Q: The target is a bacterial HEPN domain-containing protein.

Target sequence: MTKQQQPLIEQARQSLDAAKLLTDAGHHGFAAARAYYSMFYVAEAFLAGKGLSFSRHSGVIAAFAQHFTRTKIVPDEFHRHLIRGLEIRHVGDYDYPGSVSAEEAQVQIARAEEFLLLAERLLGQEEPPVARDLPAQQQAGRPAARPRRPRARKR

Starting minibinder: EFYIEIEILSIKIYNVPHGNKTLVVAELKYRIEAFNETFYVLDAVLVDEDGKVVGSQEMYIYADKNDKSERETKIVYSDVKEKDLDKKLNVRIE

Co-folded model of the target and the binder:
């Protein structure tokens, strides 16, 4: 695990621990949001191992799929979990009554825990193999080249 | 092949008091049809009866290959002006 990955995995664990406390206190919306950030930091940790970083959540999620789930390194379900988590986080940050159910918060926490355990297994086995004498300067302005709008037809 | 078809099946819009603001929440049920496995970022635009935009939020859709599924989501619009809160509103996906 590289020195860029270690703080991301630690942040993921802290977010997951916070999610568990929040849902136990009845704050299921906030809990779901913290569970998403746990999964997001895990995705960032995987990407950091390839020297990649992105300024937008959608860029992280798209690149994670491109490099890890479409390549079968990580099961496809984790990409779907990230997207669903991002969707729920949008609502969960408001934490109004009925925004996120207790059941949904528990689902998000379980998904985040599974993703974190996978990352600890896969990244914890790696030694840092690369000299960082060529850090790819992140092109923060390079957009994630994800299909924003093929066509959407409304009924 | 590089498109997604979205059919909105139902829209429920309501206001939620939140601190000193009022949130507008849209609950959507929709059906997708997609040929390719991909991740879409769309805009869920909140409009009044005249089609005037009163809010906008990103909407995230993943699609599996040959995806024909029904989905549900909530969209929160936190910055709808007070004058627009009592209007009859709709959602347009762009």
């Amino acid at each position: 695990m590289t020195k860029q990955q270690q703080p991301l995995i630690e942040q993921a664990r802290q977010s997951l621990d916070a999610a568990k406390l929040l849902t136990d206190a009845g704050h299921h919306g906030f809990a779901a949001a913290r569970a998403y950030y746990s999964m997001f930091y895990v995705a960032e940790a995987f990407l950091a191992g390839k020297g990649l970083s992105f300024s937008r959540h959608s860029g992280v999620i798209a690149a994670f799929a491109q490099h890890f789930t479409r390549t079968k390194i990580v099961p496809d379900e984790f990409h779907r979990h990230l997207i669903r988590g991002l969707e729920i986080r949008h609502v969960g940050d408001y934490d109004y009554p009925g925004s996120v159910s207790a059941e949904e918060a528990q689902v998000q926490i379980a998904r985040a825990e599974e993703f974190l355990l996978l990352a600890e297994r896969l990244l914890g086995q790696e030694e840092p193999p690369v000299a960082r004498d060529l850090p790819a300067q992140q092109q923060a302005g390079r957009p994630a080249a994800r299909p924003r709008r093929p066509r959407a037809r409304k009924r | 092949e590089f498109y997604i078809e979205i059919e909105i099946l139902s829209i429920k819009i309501y206001n939620v008091p939140h601190g000193n603001k009022t949130l507008v929440v849209a609950e959507l049920k929709y059906r997708i049809e997609a040929f390719n496995e991909t991740f879409y970022v769309l805009d869920a635009v909140l409009v009044d009866e005249d089609g005037k935009v009163v809010g906008s939020q990103e909407m995230y859709i993943y699609a599996d290959k040959n995806d024909k599924s029904e989905r549900e989501t909530k969209i929160v619009y936190s910055d709808v002006k007070e004058k627009d809160l009592d209007k009859k509103l709709n959602v347009r996906i762009e």

A: The structures and effects described here come from a predictive model, with no binding measurements behind them.

Q: Assume the binder takes the swaps p.Leu9Asp + p.His18Leu + p.Glu37Val + p.Thr38Asp. Is binding predicted to drop?

A: No, it's predicted to rise, making this mutant the template, the best design so far. On binder strand 3, Asp38 gains a salt bridge to target Arg70, while Val37 removes a negative charge near target Asp76. Both plausibly help. Leu18 still lies against target Tyr94 but loses the hydrogen bond to its backbone, and Asp9 only grazes target Arg155.

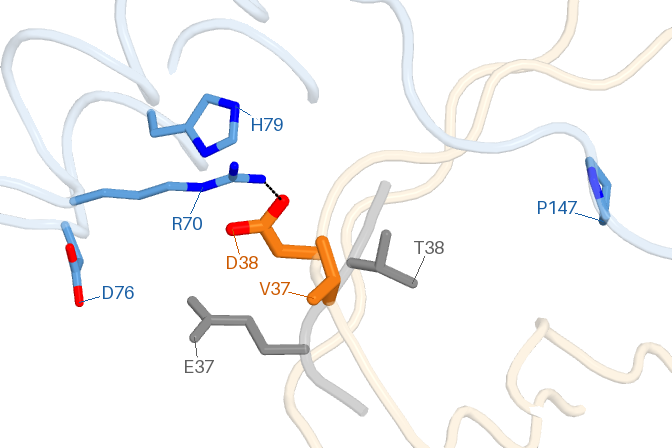
The p.Thr38Asp + p.Glu37Val swaps near target Arg70 and Asp76, with old side chains gray, new ones orange and target residues blue. Each close-up shows one of several predicted models, with close polar atoms joined by dashes; the text counts only contacts that most of the models share.

Q: Does p.Ile6Val + p.Leu42Ile + p.Tyr60Arg bring stronger predicted binding than the template?

A: No, predicted binding weakens sharply. The binder shifts, and its Phe39 loses contact with target Ile61. Arg60, on strand 4, still touches target Leu86, but a charged side chain probably suits that leucine less than an aromatic ring does. Positions 6 and 42 make little or no contact either way.

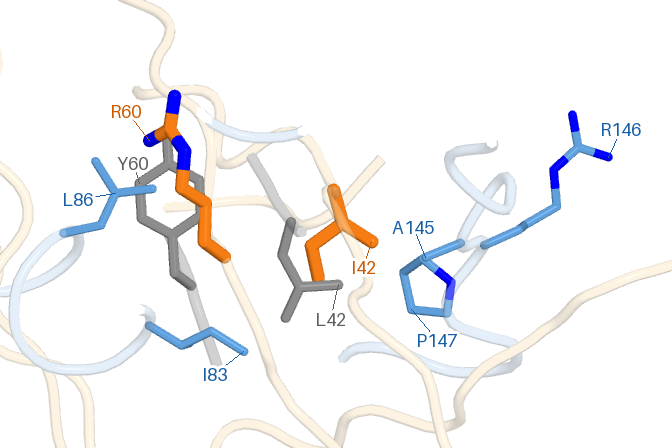
The p.Tyr60Arg + p.Leu42Ile swaps with target Ile83, Leu86 and Pro147.

Q: How does p.Tyr3Phe + p.Glu5Gly + p.Leu23Arg + p.Tyr62Phe stack up against the template?

A: Behind it, in the prediction. Binder Phe62 keeps target Arg80 and Ile83 but loses His79, while binder Arg23 keeps target Tyr94 but loses Tyr96. Gly5 may also loosen strand 1. New contacts, including binder Phe3 against target Arg151, apparently fail to compensate.

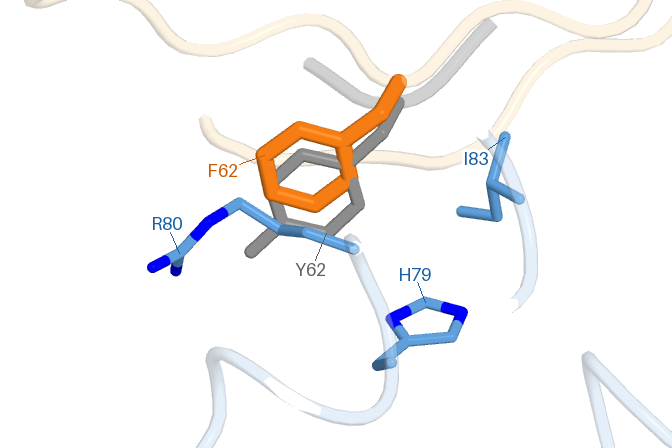
The p.Tyr62Phe swap with target His79, Arg80 and Ile83.

Q: Suppose p.Val37Glu + p.Asp38Thr + p.Asn90Thr goes in. Is binding predicted to drop?

A: Yes, it's predicted to drop. Thr38 cannot keep the salt bridge to target Arg70, and Glu37 only brushes that arginine. Binder position 90 has little contact to lose, so undoing the earlier strand 3 swaps is the likelier cause.

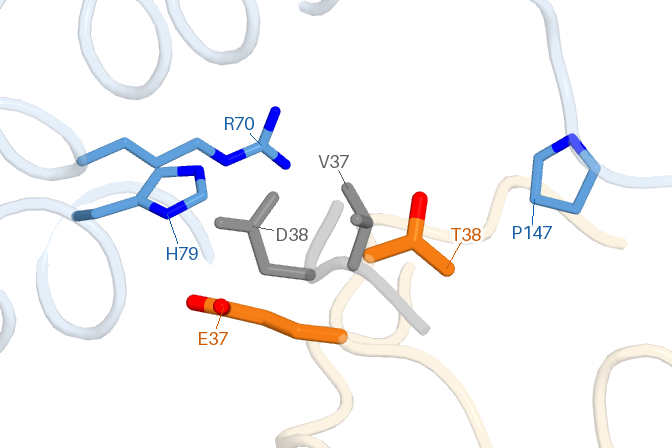
The p.Asp38Thr + p.Val37Glu swaps with target Arg70, His79 and Pro147.

Q: Does p.Ile6Arg + p.Glu7Trp + p.Asp43Trp strengthen predicted binding?

A: No, it roughly matches the template, which stays. Trp43, on strand 3, lies along the target's tail from Pro147 to Pro150 and hydrogen bonds to its backbone. Positions 6 and 7 lose their faint contacts, and binder Arg92 leaves target Lys154. Gains and losses may cancel.

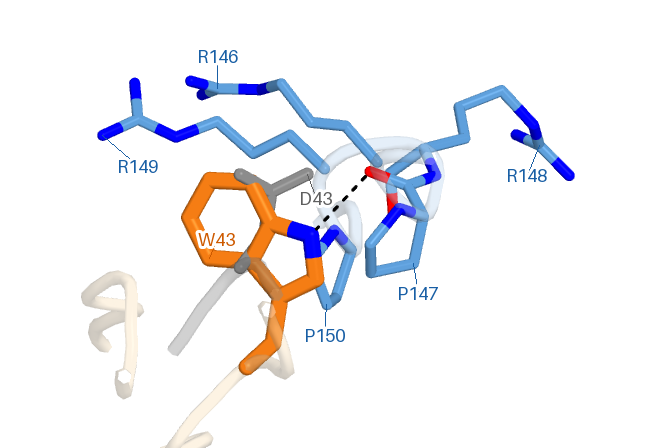
The p.Asp43Trp swap with target Arg146 through Pro150.

Q: How does p.Tyr3Val + p.Tyr62Glu + p.Val76Thr + p.Asn90Gln compare with the template?

A: Far behind in predicted binding. On strand 5, Val76 nestles against target Val91 and Tyr94 and makes a backbone hydrogen bond to His90; the more polar Thr76 keeps only the Tyr94 contact. Binder Glu62 loses target His79 and forms no salt bridge with Arg80. Both sites seem to prefer less polar side chains.

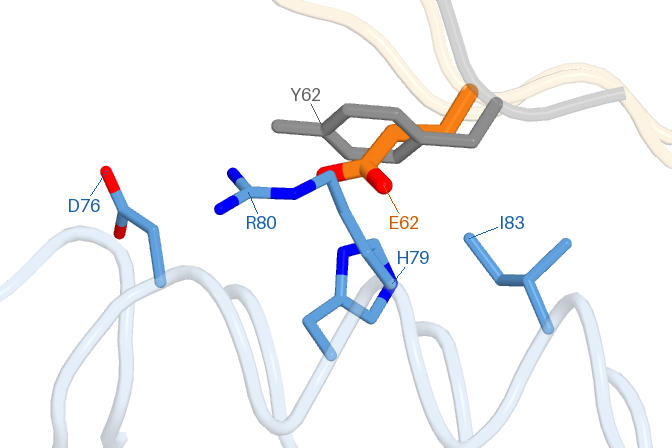
The p.Tyr62Glu swap with target Asp76, His79, Arg80 and Ile83.

Q: Assume p.Glu7Thr + p.Val25Trp + p.Lys74Ser is introduced. Is binding predicted to drop?

A: Yes, steeply. Lys74, on strand 5, reaches across target Val91 to hydrogen bond with the backbone of Gly98 and Ser99, and serine is too short for that. Binder Trp25 spreads onto target Val91 and Ser99, but its bulk may crowd its neighbours: binder Leu23 loses target Tyr96, and binder Val76 loses Val91.

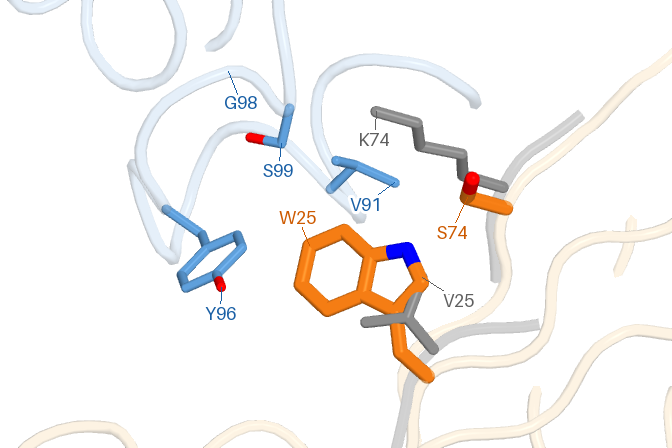
The p.Lys74Ser + p.Val25Trp swaps with target Val91, Tyr96, Gly98 and Ser99.

Q: Does p.Ile6Leu + p.Leu18His + p.Ile61Leu give stronger predicted binding?

A: Yes, and this mutant becomes the template. His18, on strand 1, restores the hydrogen bond to the backbone of target Tyr94, which a leucine side chain cannot make. Binder Phe2 also settles against target Arg148. Both new leucines only skim the target, so histidine is the most visible explanation, though it isn't tested alone.

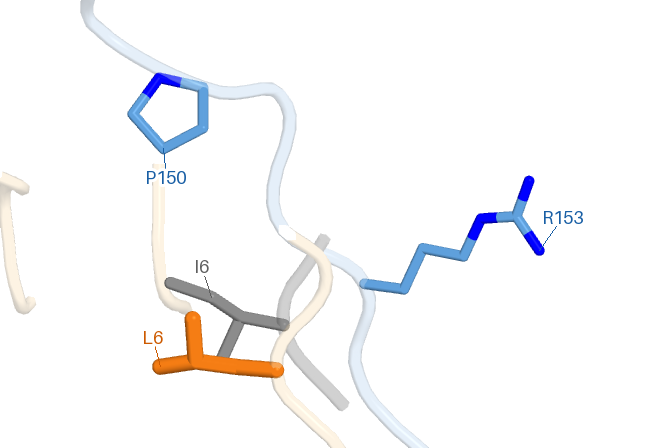
The p.Ile6Leu swap with target Pro150 and Arg153.

Q: Where does p.Phe2Asp + p.Ile11Thr + p.Tyr14Phe + p.Ala26Val stand against the template?

A: Ahead in the prediction, so it takes over as template. Asp2, in the binder's opening loop, stays against target Arg148 and trades a backbone hydrogen bond for a salt bridge, a natural fit for this arginine-rich tail. Binder Glu33 gains a bridge to target Arg155, while binder Glu5 loses one to Arg153. The other three new residues make no lasting target contact, so any effect is probably indirect.

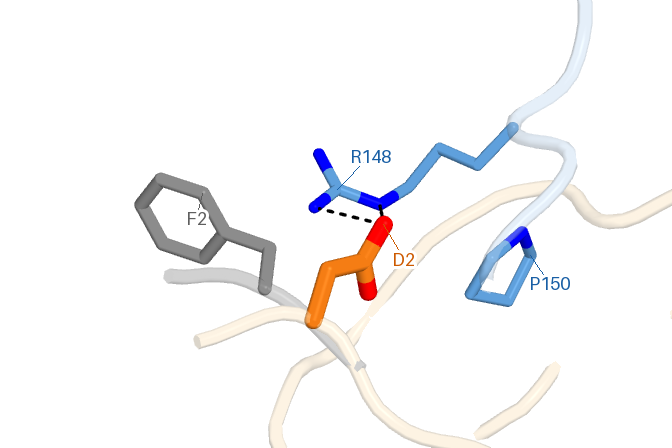
The p.Phe2Asp swap with target Arg148 and Pro150.

Q: With p.Ile4Arg + p.Val25Pro + p.Phe39Ile, is binding predicted to drop?

A: Yes, heavily, and the mutant has no reliable predicted placement, so explanations are tentative. In the template, binder Phe39 fits among target Ser58, Ile61, Ala62, Ile83 and Pro147, a site isoleucine may fill poorly. Pro25 could disrupt strand 2 beside target Tyr96, and Arg4 brings positive charge to a positive tail.

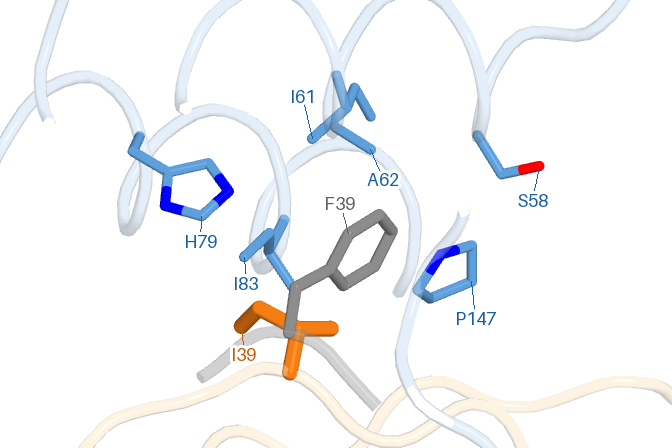
The p.Phe39Ile swap laid onto the template's pose, with target Ser58, Ile61, Ala62 and Ile83.

Q: Does p.Tyr3Ile + p.Glu72Arg + p.Lys74Val + p.Val76Asp improve predicted binding?

A: No, it weakens greatly, and the modelled arrangement is too uncertain to read contacts from. Three swaps fall on strand 5. Val74 lacks lysine's reach and amine, binder Asp76 would put a charge against target Val91 and Tyr94, and Arg72 might repel target Arg84.

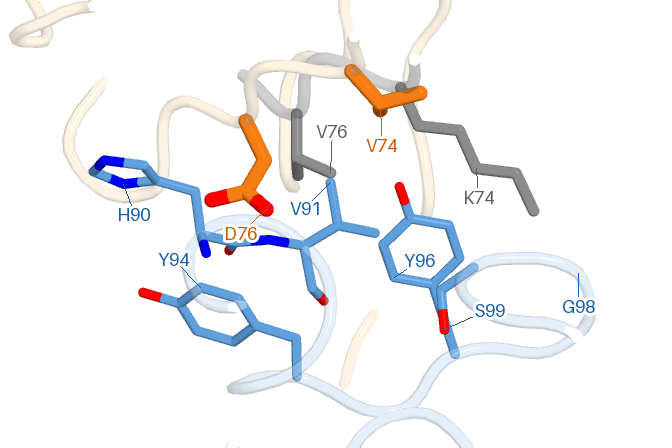
The p.Lys74Val + p.Val76Asp swaps with target His90, Val91, Tyr94, Gly98 and Ser99.

Q: How does p.Asp9Leu + p.Val37Glu + p.Asp38Thr measure up to the template?

A: Far behind, as modelled. Binder Asp38 bridges target Arg70 and Arg148 in this template, and threonine loses both. Glu37 again sits near the like-charged target Asp76. The binder shifts, and its Asp2 releases target Arg148. Position 9 has no stable contact either way, which points again to the strand 3 pair.

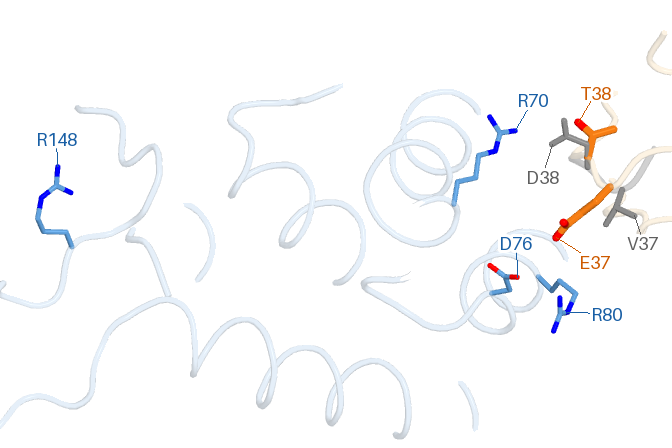
The p.Asp38Thr + p.Val37Glu swaps with target Arg70, Asp76 and Arg148.

Q: Assume p.Tyr3Arg + p.His18Ile + p.Glu58Gln + p.Lys74Ile. Is binding predicted to fall?

A: Yes, a long way, with no trustworthy modelled complex. Gln58 removes the charge that pairs with target Arg56 and Arg149. Ile18 and Ile74 cannot make their predecessors' side-chain hydrogen bonds, and Arg3 could repel target Arg153. Any of these might contribute.

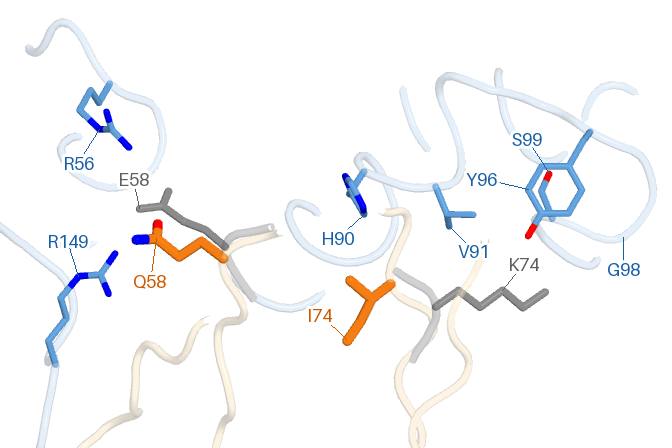
The p.Lys74Ile + p.Glu58Gln swaps laid onto the template's pose, with target Arg56, Gly98, Ser99 and Arg149.

Q: Does p.Tyr3Asp + p.Glu5Tyr + p.Val41Trp + p.Val76Thr bring stronger predicted binding?

A: No, much weaker, and the binder shifts. Val41, on strand 3, pairs backbone to backbone with target Arg148 and touches Pro147 and Arg149; Trp41, perhaps too bulky, hardly engages the target. Tyr5 loses the salt bridge to target Arg155, and Thr76 again gives up target His90 and Val91. Asp3 bridges to target Arg148, but binder Asp38 lets go of it.

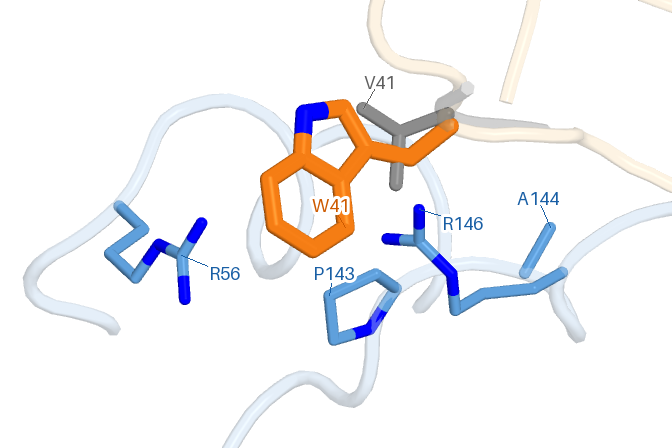
The p.Val41Trp swap with the old binder laid onto the new pose, beside target Arg56 and Arg146.

Q: How does p.Asp38Ile + p.Tyr40Thr + p.Lys74Arg fare against the template?

A: It's predicted to trail badly. Ile38 forfeits the salt bridges to target Arg70 and Arg148, Thr40 loses contact with Arg148, and binder Phe39 and Val41 lose their backbone pairing with it. Arg74 keeps target Val91 and Ser99, missing only Gly98, so the release of the tail looks like the larger problem.

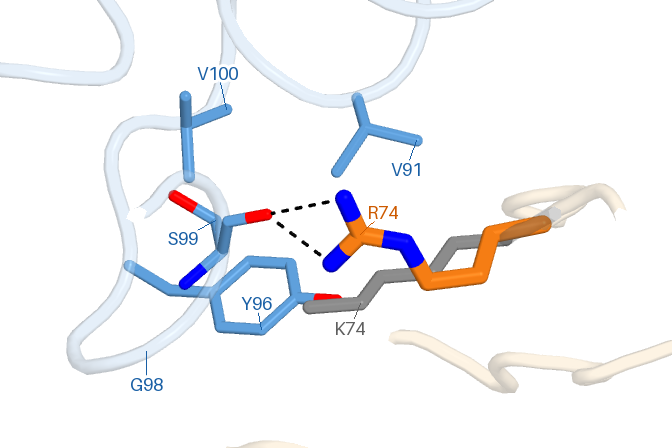
The p.Lys74Arg swap with target Val91, Gly98 and Ser99.

Q: Which design comes out best overall?

A: The template reached with p.Phe2Asp + p.Ile11Thr + p.Tyr14Phe + p.Ala26Val. It also carries p.Ile6Leu + p.Leu9Asp + p.Glu37Val + p.Thr38Asp + p.Ile61Leu, with His18 restored. It is predicted to bind far better than the starting design, through a confidently modelled interface.

Its sequence: EDYIELEIDSTKIFNVPHGNKTLVVVELKYRIEAFNVDFYVLDAVLVDEDGKVVGSQEMYLYADKNDKSERETKIVYSDVKEKDLDKKLNVRIE

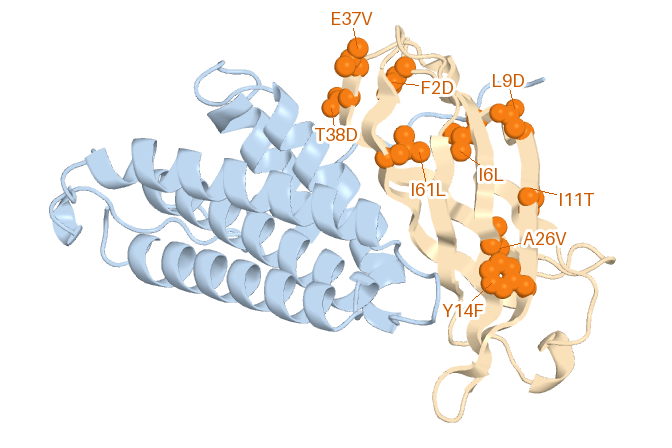
The final complex, with the target pale blue, the binder pale orange and side chains that differ from the start as orange spheres.

Q: What does this target want from a binder?

A: Swaps come in groups, so single positions remain inferences. The predictions favor acidic binder residues facing target arginines: Asp38 for Arg70 and Arg148, Asp2 for Arg148, Glu58 for Arg56 and Arg149, and Glu5 for Arg155. Binder position 37, near target Asp76, seems better uncharged.

Against the target's helices, they favor aromatic side chains: Phe39 by target Ile61 and Ala62, Tyr60 on Leu86, and Tyr62 on Arg80 and Ile83. Compact valines suit binder position 76 on target Val91 and Tyr94, position 25 on Tyr96, and position 41 along the tail. Binder His18 and Lys74 supply hydrogen bonds to the target's backbone at Tyr94 and at Gly98 and Ser99.

The predictions argue against removing the charge at binder position 38, shortening 74, making 76 polar, placing tryptophan at 25 or 41, or adding arginine at 3, 4 or 60.